Minibinder design against RuvA

The target is Holliday junction branch migration complex subunit RuvA from Actinomycetota, possibly a single domain of it: MIRFVRGHLVAADADGVVVGMGGMGFGVRISDSTRADLPGIGSEVVLHTHLVVREDALDLYGFSDESERLIFESLLAVNGVGPRSALAICGLGTPQAVALAIGGGDVAYISKAAGVGKKTAERVILELRDKVGVAGGADVNGIVATGPRGGAREGLVALGFRPDKVDAALAGADADMDEEALIRHGLAVLGR

The starting design is an 85-residue minibinder: MTLQEQAEQVLAELMESVDEAGADFMELMEAVAESGLGEGQKEEMRQRLAAMHAATLMAFYEEFQRQVQRVRRENRERRARERRQ

This is the structural model for those sequences.
């Protein structure tokens, strides 16, 4: 299974990049957000990847941030969202900003993506907001919780608590708690 | 395995093979540079190694293409049989 590619950046253009390894160049389609993070030509690059397989094409999509790839994969599951539209949505901003827009129902933000109208943006929000509430480490809710909740999660994991138990402990916390309050809440729950 | 998983495996095998061959090629090029050969002989060896490496990469790509076509063909045949039932 291909989860990432590592090589050197050979070329970059409007359609994507070419990653070189061993003398062969591999074309990888990227988002505007990933494009902004690229190193200079000739530098080593690591991209998290998703392969889109069609009868007449193999298209490799690449992301500088694993959270961005996970959002891309979630978007592909939405009816009416193909790889180009999913990539355009990922390129609107950081993975955190995109996740917040989805979780907050921000149709106007999502519909800024090329080829994504209001109806498609509403479907993205409806389908991903509801599905994001399901357990699992790599879902959109995990990305949305990168603010105070994300900081608390990282702090508790650094103290040695299991990520799944930390997520369960923080799920019961009030939505408006700051990072310090969330850490105290998590410690009270996990210390039992 | 699904069509997606088979395609991913075939591509991963190509990438791994190319990466290993690239490392081997660089070792051979370094060995030529450090050899006691005259400069004319070094240049001849470098050109032969580059031609061999290009042929190796082409052979890997051709095998990759054959494997992708096989996977797609088998998937089409399976789906066609399923529709007749």

The site on RuvA is a hydrophobic strand surface formed by Val5, Met21, Met24, Phe26, Leu51, Val53, Leu58 and Leu60. Its loop residues are Met1 and Ile2, Gly22 and Gly23, and the more polar run from Arg54 to Ala57. The binder lays mostly nonpolar side chains from helix 1 across the strands, while helix 2 mainly meets the loops. Below, residues belong to the binder unless assigned to the target or RuvA. All structures and binding effects here are computed predictions, not experimental measurements.

Candidate 1. Leu14→Ile in helix 1, with Phe64→Tyr and Val68→Ile in helix 2, is predicted to be severely damaging. In the starting design, Leu14 lies against target Met24 and Phe26, while Val68 contacts target Leu58 and Phe64 grazes it. The variant cannot be placed reliably on RuvA. Conservative changes in branching and size may disturb the fit, but their separate effects are unknown.

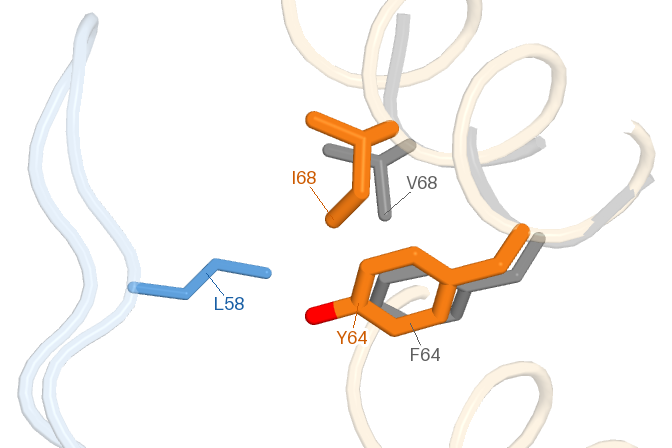
Phe64→Tyr and Val68→Ile are overlaid on the earlier pose beside target Leu58, with old side chains gray, new ones orange and target residues blue. Here and below, any dashes link polar atoms that lie close in one sampled model; the discussion ignores those that don't recur across predictions.

Candidate 2. With Met15→Phe and Thr56→Val, computed binding goes down sharply. Met15, in helix 1, rests on target Val5, Met21 and Phe26, whereas Thr56 in helix 2 has no lasting contact. No dependable binding mode emerges, perhaps because a rigid ring cannot fit where flexible methionine does.

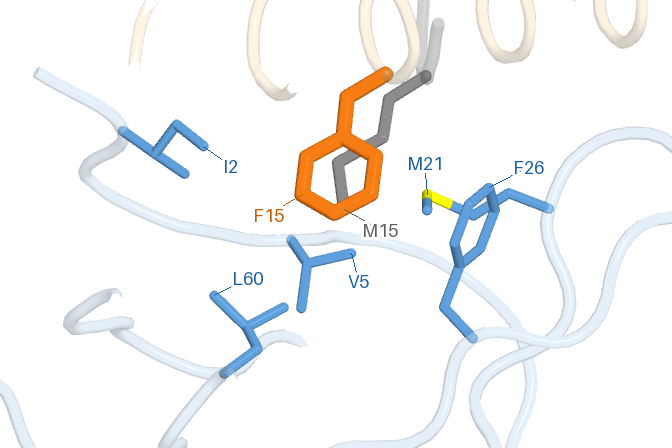
Met15→Phe is shown among target Ile2, Val5, Met21, Phe26 and Leu60.

Candidate 3. Met15→Gly alone makes the modelled interface deteriorate greatly. Glycine removes the side chain that covers target Val5, Met21 and Phe26, and the binder's placement becomes uncertain. This isolates Met15 as important, probably for hydrophobic burial, although glycine may also loosen the helix.

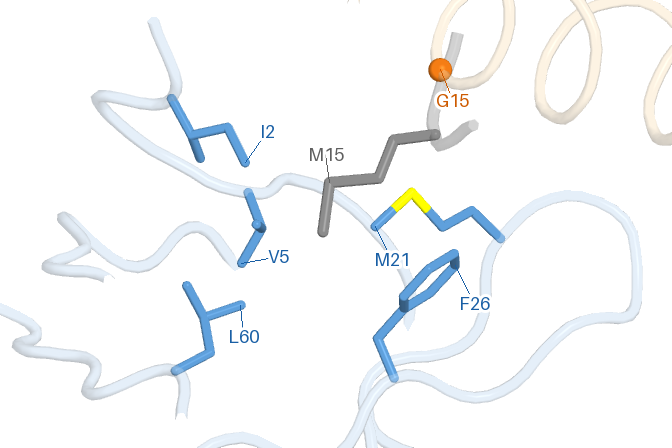
Met15→Gly is overlaid on the earlier pose near target Val5, Met21 and Phe26.

Candidate 4. Pairing Met15→Phe with Tyr61→Glu is predicted to be highly damaging. Tyr61, in helix 2, only brushes target Met24, and the variant has no trustworthy position on RuvA. The phenylalanine shared with candidate 2 is the likelier cause, though it is not tested alone.

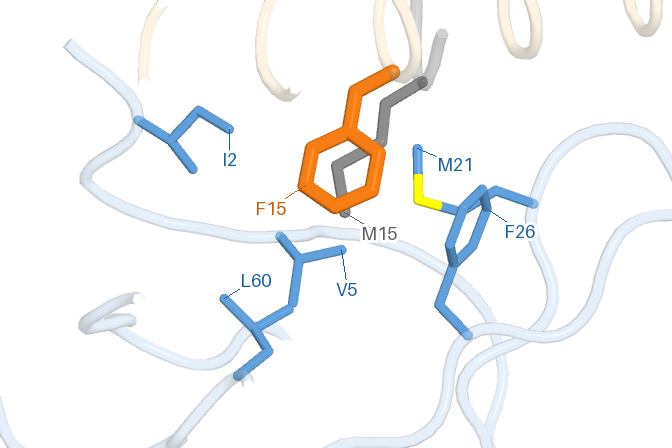
Met15→Phe appears with target Ile2, Val5, Met21, Phe26 and Leu60.

Candidate 5. With Arg72→Phe in helix 2, the modelled interface improves. Arginine hydrogen-bonds to the backbone of target Arg54, Glu55 and Ala57. Phenylalanine instead lies against target Val53 and the stretch from Glu55 to Leu58, while Val68 loses its contact with target Leu58. A broad ring may suit this loop better than a charged group that is costly to remove from water. This becomes the best design so far.

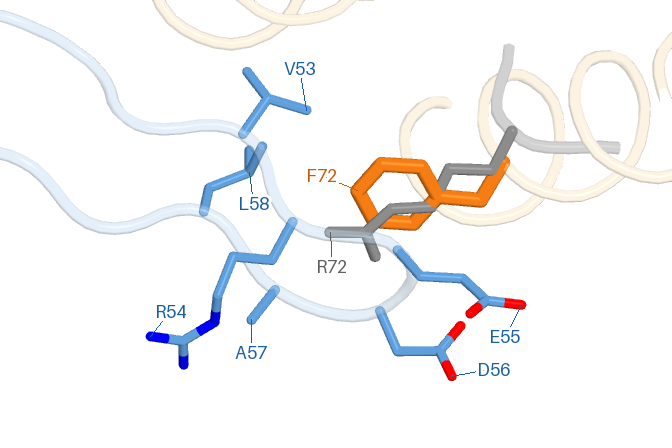
Arg72→Phe is shown beside target residues Val53 through Leu58.

Candidate 6. Gly22→Phe in helix 1, together with Tyr61→Glu, is predicted to be advantageous. The binder's glycine scarcely reaches target Gly22, but the new ring rests on it, plausibly covering exposed backbone. Position 61 still only skims target Met24. Elsewhere, Gln4 gains contact with target Val53 and Leu57 with target Met24, while Met15 loses target Met21 and Phe72 loses target Val53. Neither mutation is isolated, and both are carried forward.

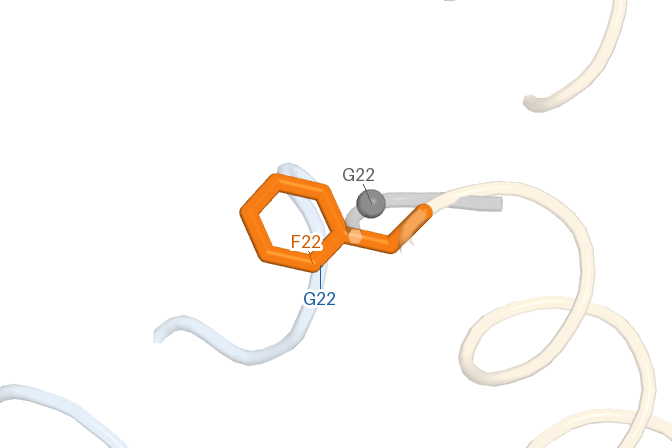
The binder's Gly22→Phe is shown with target Gly22.

Candidate 7. Leu3→Tyr, Phe22→Tyr and Glu61→Tyr are predicted to be tolerated, with little net change. Near the start of helix 1, Tyr3 keeps leucine's contact with target Val53, reaches target Arg54 and hydrogen-bonds to the backbone of target Arg54 and Glu55. Positions 22 and 61 keep their partners. The contacts do not explain why the added bonds bring no gain, and candidate 6 remains the best design so far.

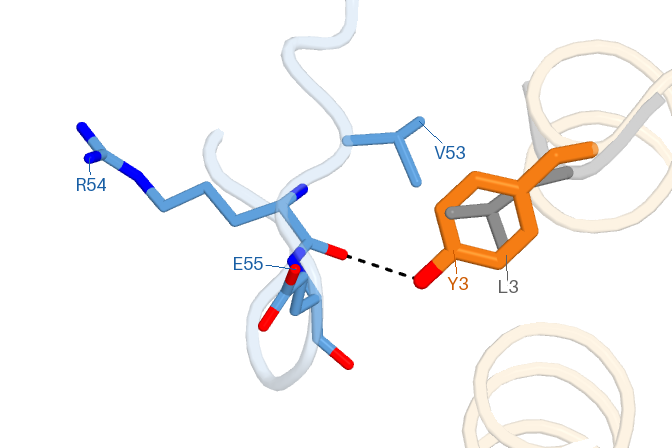
Leu3→Tyr is shown beside target Val53, Arg54 and Glu55.

Candidate 8. After Val18→Trp and Phe22→Arg, computed binding goes down steeply. Both original helix 1 residues touch target Gly22, and Val18 also meets target Met24. The variant has no reliable placement. Tryptophan may be too bulky for this close approach, or arginine may be a poor replacement for a nonpolar ring.

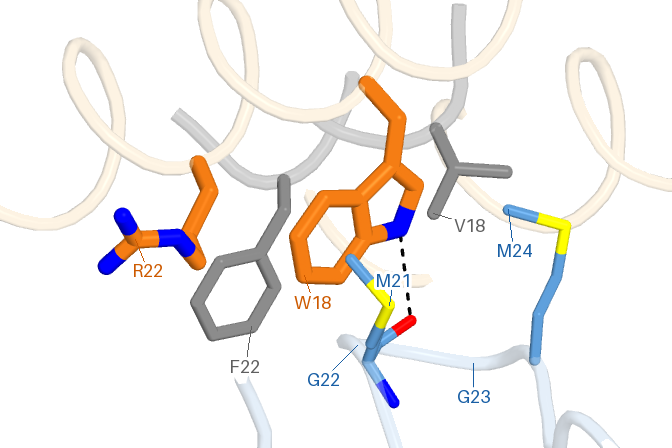
Val18→Trp and Phe22→Arg appear with target Met21, Gly22, Gly23 and Met24.

Candidate 9. With Leu3→Tyr, Ala7→Pro and Arg79→Lys, the modelled interface deteriorates severely. Beforehand, Leu3 and Ala7 contact target Val53, and Arg79 in helix 2 forms a salt bridge with target Glu55. Afterwards, the bound arrangement is too uncertain to read. Proline is the natural suspect, since it lacks the backbone hydrogen needed for regular bonding within helix 1.

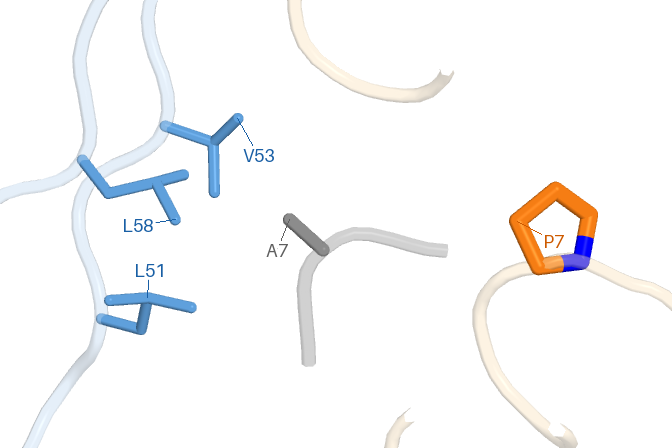
Ala7→Pro is overlaid on the earlier pose near target Leu51, Val53 and Leu58.

Candidate 10. With Leu3→Tyr, Met29→Leu and Arg79→Lys, computed binding goes up. Tyr3 again extends beyond target Val53 to touch Arg54 and hydrogen-bond with the backbone of target Arg54 and Glu55. Lys79 keeps the salt bridge to target Glu55 without arginine's packing, and position 29 in helix 1 stays off the target. Tyr3 is a plausible contributor, but the same bonds give no net gain in candidate 7, so the credit belongs to the combination. All three mutations enter the best design so far.

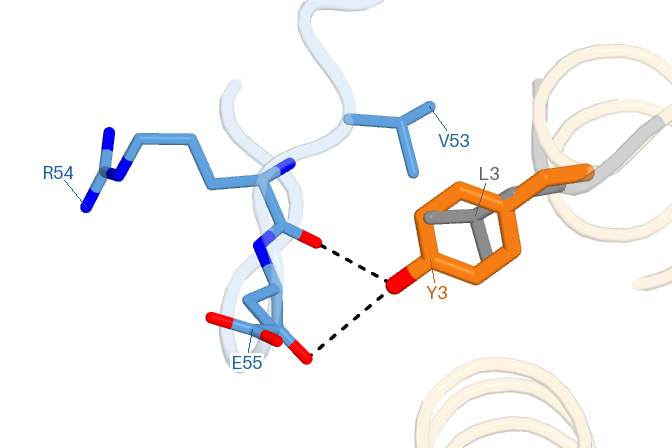
Leu3→Tyr appears alongside target Val53, Arg54 and Glu55.

Candidate 11. Gln4→Ile plus Phe22→Gln is predicted to be very damaging. Gln4, in helix 1, touches target Val53 and hydrogen-bonds to the backbone of target Leu51, a bond that an isoleucine side chain cannot make. The ring over target Gly22 is also removed. Either loss could explain why no convincing complex is found.

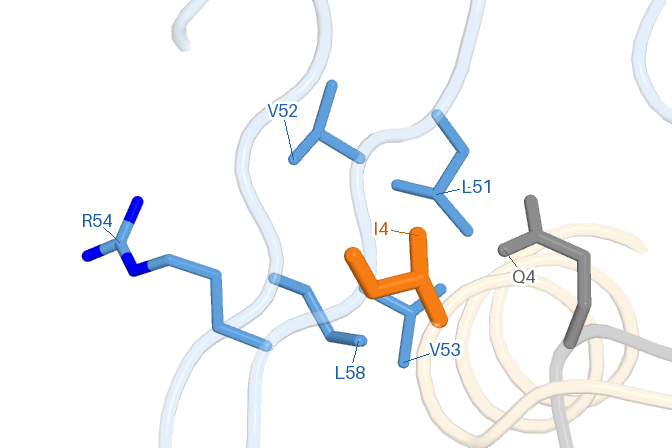
Gln4→Ile is overlaid on the earlier pose beside target Leu51 through Arg54 and Leu58.

Candidate 12. Leu11→Phe, in helix 1, makes the modelled interface deteriorate. Leucine sits against target Ile2 and Leu51. Phenylalanine keeps these partners and adds target Phe26 and Leu60, but neighbouring Ala12 loses target Ile2. The larger ring may shift the helix, so that touching more residues still gives a poorer fit.

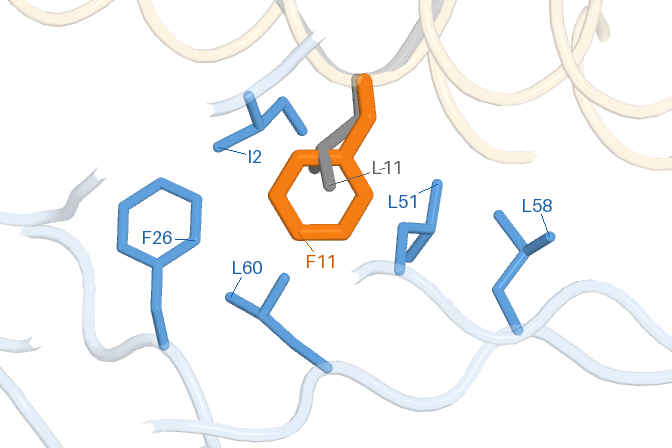
Leu11→Phe is shown among target Ile2, Phe26, Leu51, Leu58 and Leu60.

Candidate 13. When Leu11→Phe is combined with Phe22→Gly, computed binding goes down drastically. The mutations alter the side chain on target Ile2 and Leu51 and remove the one on target Gly22, leaving the binder without a well-defined placement. The drop exceeds that of Leu11→Phe alone, suggesting that Phe22 helps anchor the helix, at least in this background.

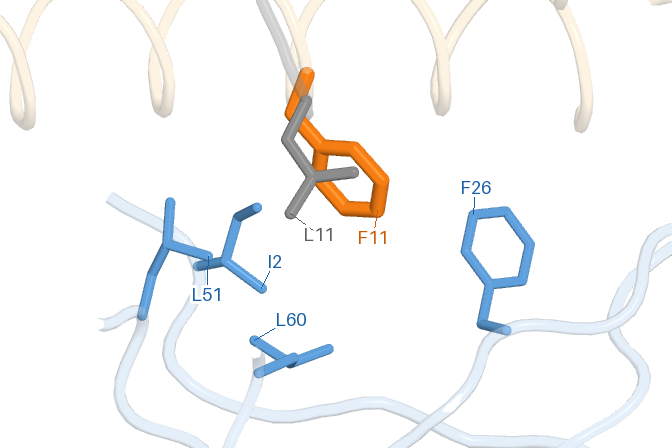
Leu11→Phe is overlaid on the earlier pose with target Ile2, Phe26, Leu51 and Leu60.

Candidate 14. Tyr3→Glu and Val68→Ile together are predicted to be strongly damaging. Glu3 retains target Val53 but loses the contact with target Arg54 and the backbone hydrogen bonds to that loop. Ile68 meets target Leu58 as valine does. The lost bonds, and perhaps repulsion from target Glu55, offer an explanation, but Ile68 also appears in candidate 1 and may share the blame.

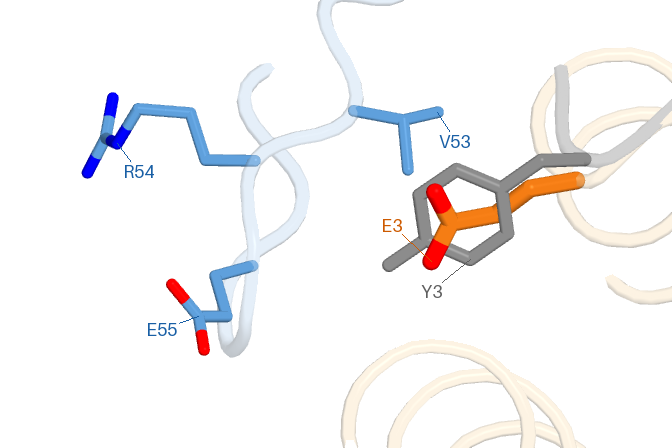
Tyr3→Glu is shown beside target Val53, Arg54 and Glu55.

Candidate 15. With Ala7→His, Met15→Phe and Phe72→Met, the modelled interface deteriorates sharply. In the best design so far, Ala7 meets target Val53, Met15 covers target Ile2, Val5 and Phe26, and Phe72 spans target Glu55 to Leu58. The variant's contacts cannot be assigned with confidence. Histidine may crowd a small space, and the result fits the earlier difficulty with Phe15, but no single cause is established.

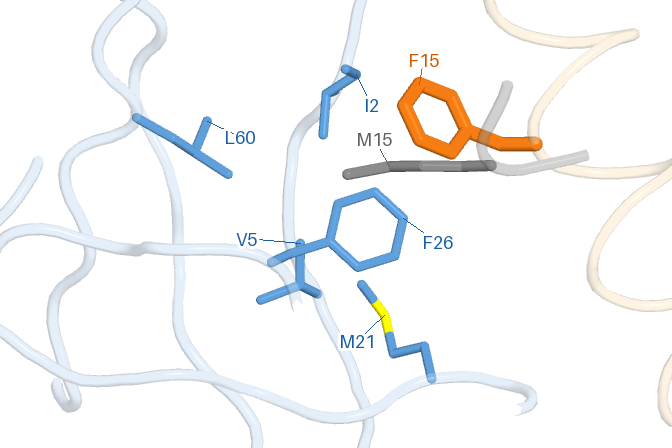
Met15→Phe is overlaid on the earlier pose near target Ile2, Val5 and Phe26.

Candidate 16. Ser17→Ala, Phe72→Met and Lys79→Arg bring computed binding down. Position 17 in helix 1 makes no persistent contact either way, and Met72 touches the same target residues as the ring. Arg79 only grazes target Glu55, where lysine forms a salt bridge. Losing that bridge or the flat aromatic surface could matter, although arginine does form the bridge in an earlier design.

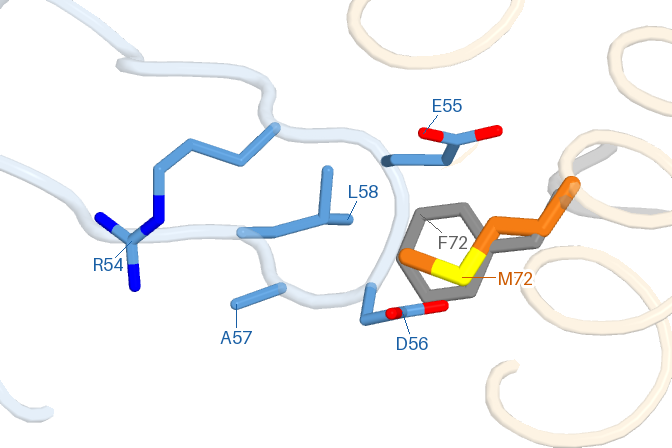
Phe72→Met appears beside target residues Arg54 through Leu58.

Candidate 17. Glu20→Ala and Glu30→Leu leave computed binding essentially unchanged. Neither helix 1 position engages RuvA consistently before or after, which probably explains why removing these charges matters so little. The mutations are not kept.

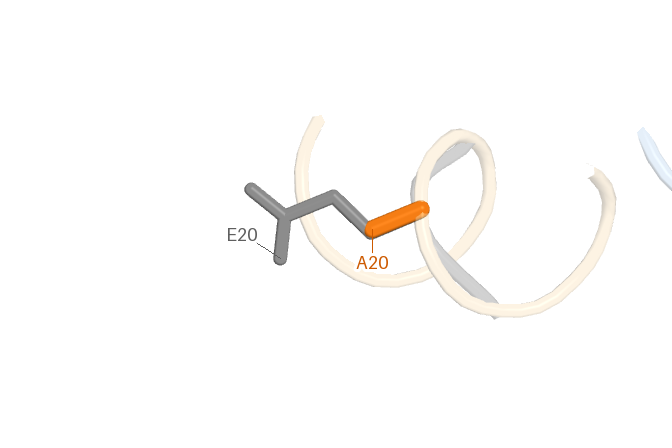
Glu20→Ala is shown with no target residue near enough to draw.

Candidate 18. Tyr3→Phe with Leu11→Ile is predicted to be damaging. Phe3 lies against target Val53, Arg54 and Glu55, but without the hydroxyl it makes no hydrogen bonds to their backbone. Ile11 keeps target Ile2 and Leu51 and adds target Leu58, while Ala12 loses target Ile2, as in candidate 12. The missing bonds and the altered shape at position 11 are both plausible causes.

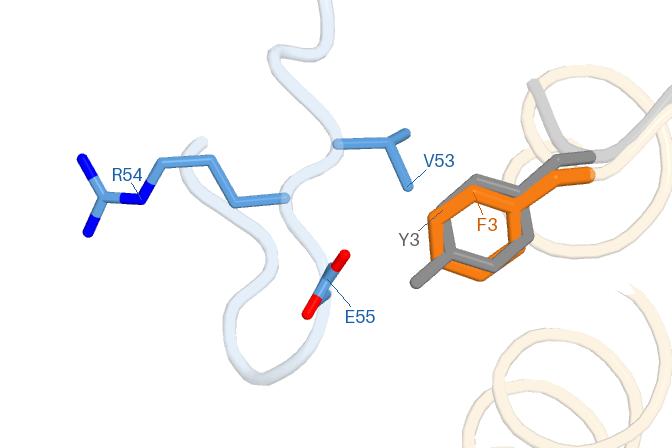
Tyr3→Phe is shown with target Val53, Arg54 and Glu55.

The best design overall is candidate 10, whose confidently modelled interface improves greatly on the start. It carries Leu3→Tyr, Gly22→Phe, Met29→Leu, Tyr61→Glu, Arg72→Phe and Arg79→Lys: MTYQEQAEQVLAELMESVDEAFADFMELLEAVAESGLGEGQKEEMRQRLAAMHAATLMAFEEEFQRQVQRVFRENRERKARERRQ

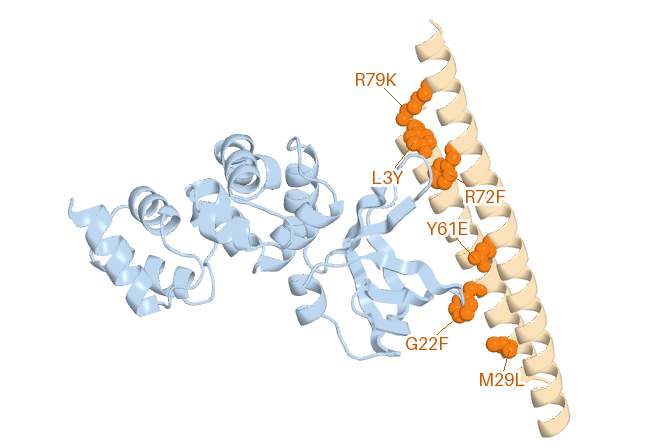
The final complex is shown with the target pale blue, the binder pale orange and side chains that differ from the start as orange spheres.

Against RuvA, the predictions favor a closely fitted nonpolar helix face over the strands, made of Ala7, Leu11, Ala12, Leu14, Met15 and Val18. The clearest evidence is for a long, flexible side chain at 15 and for leucine over a larger ring at 11. At the loops they favor aromatic residues: phenylalanine at 72, supported by a single mutation, and less directly phenylalanine at 22 and hydrogen-bonding tyrosine at 3. The favored design also keeps Gln4 and His53 bonded to the target backbone, Leu57 and Val68 as nonpolar contacts, and a positive charge at 79 facing target Glu55.

The predictions argue against glycine at 15 and phenylalanine at 11. On evidence from combined mutations only, they also discourage phenylalanine at 15, proline or bulk at 7, tryptophan at 18, glutamate at 3, isoleucine at 4, 11 or 68, and loss of the ring at 22 or 72.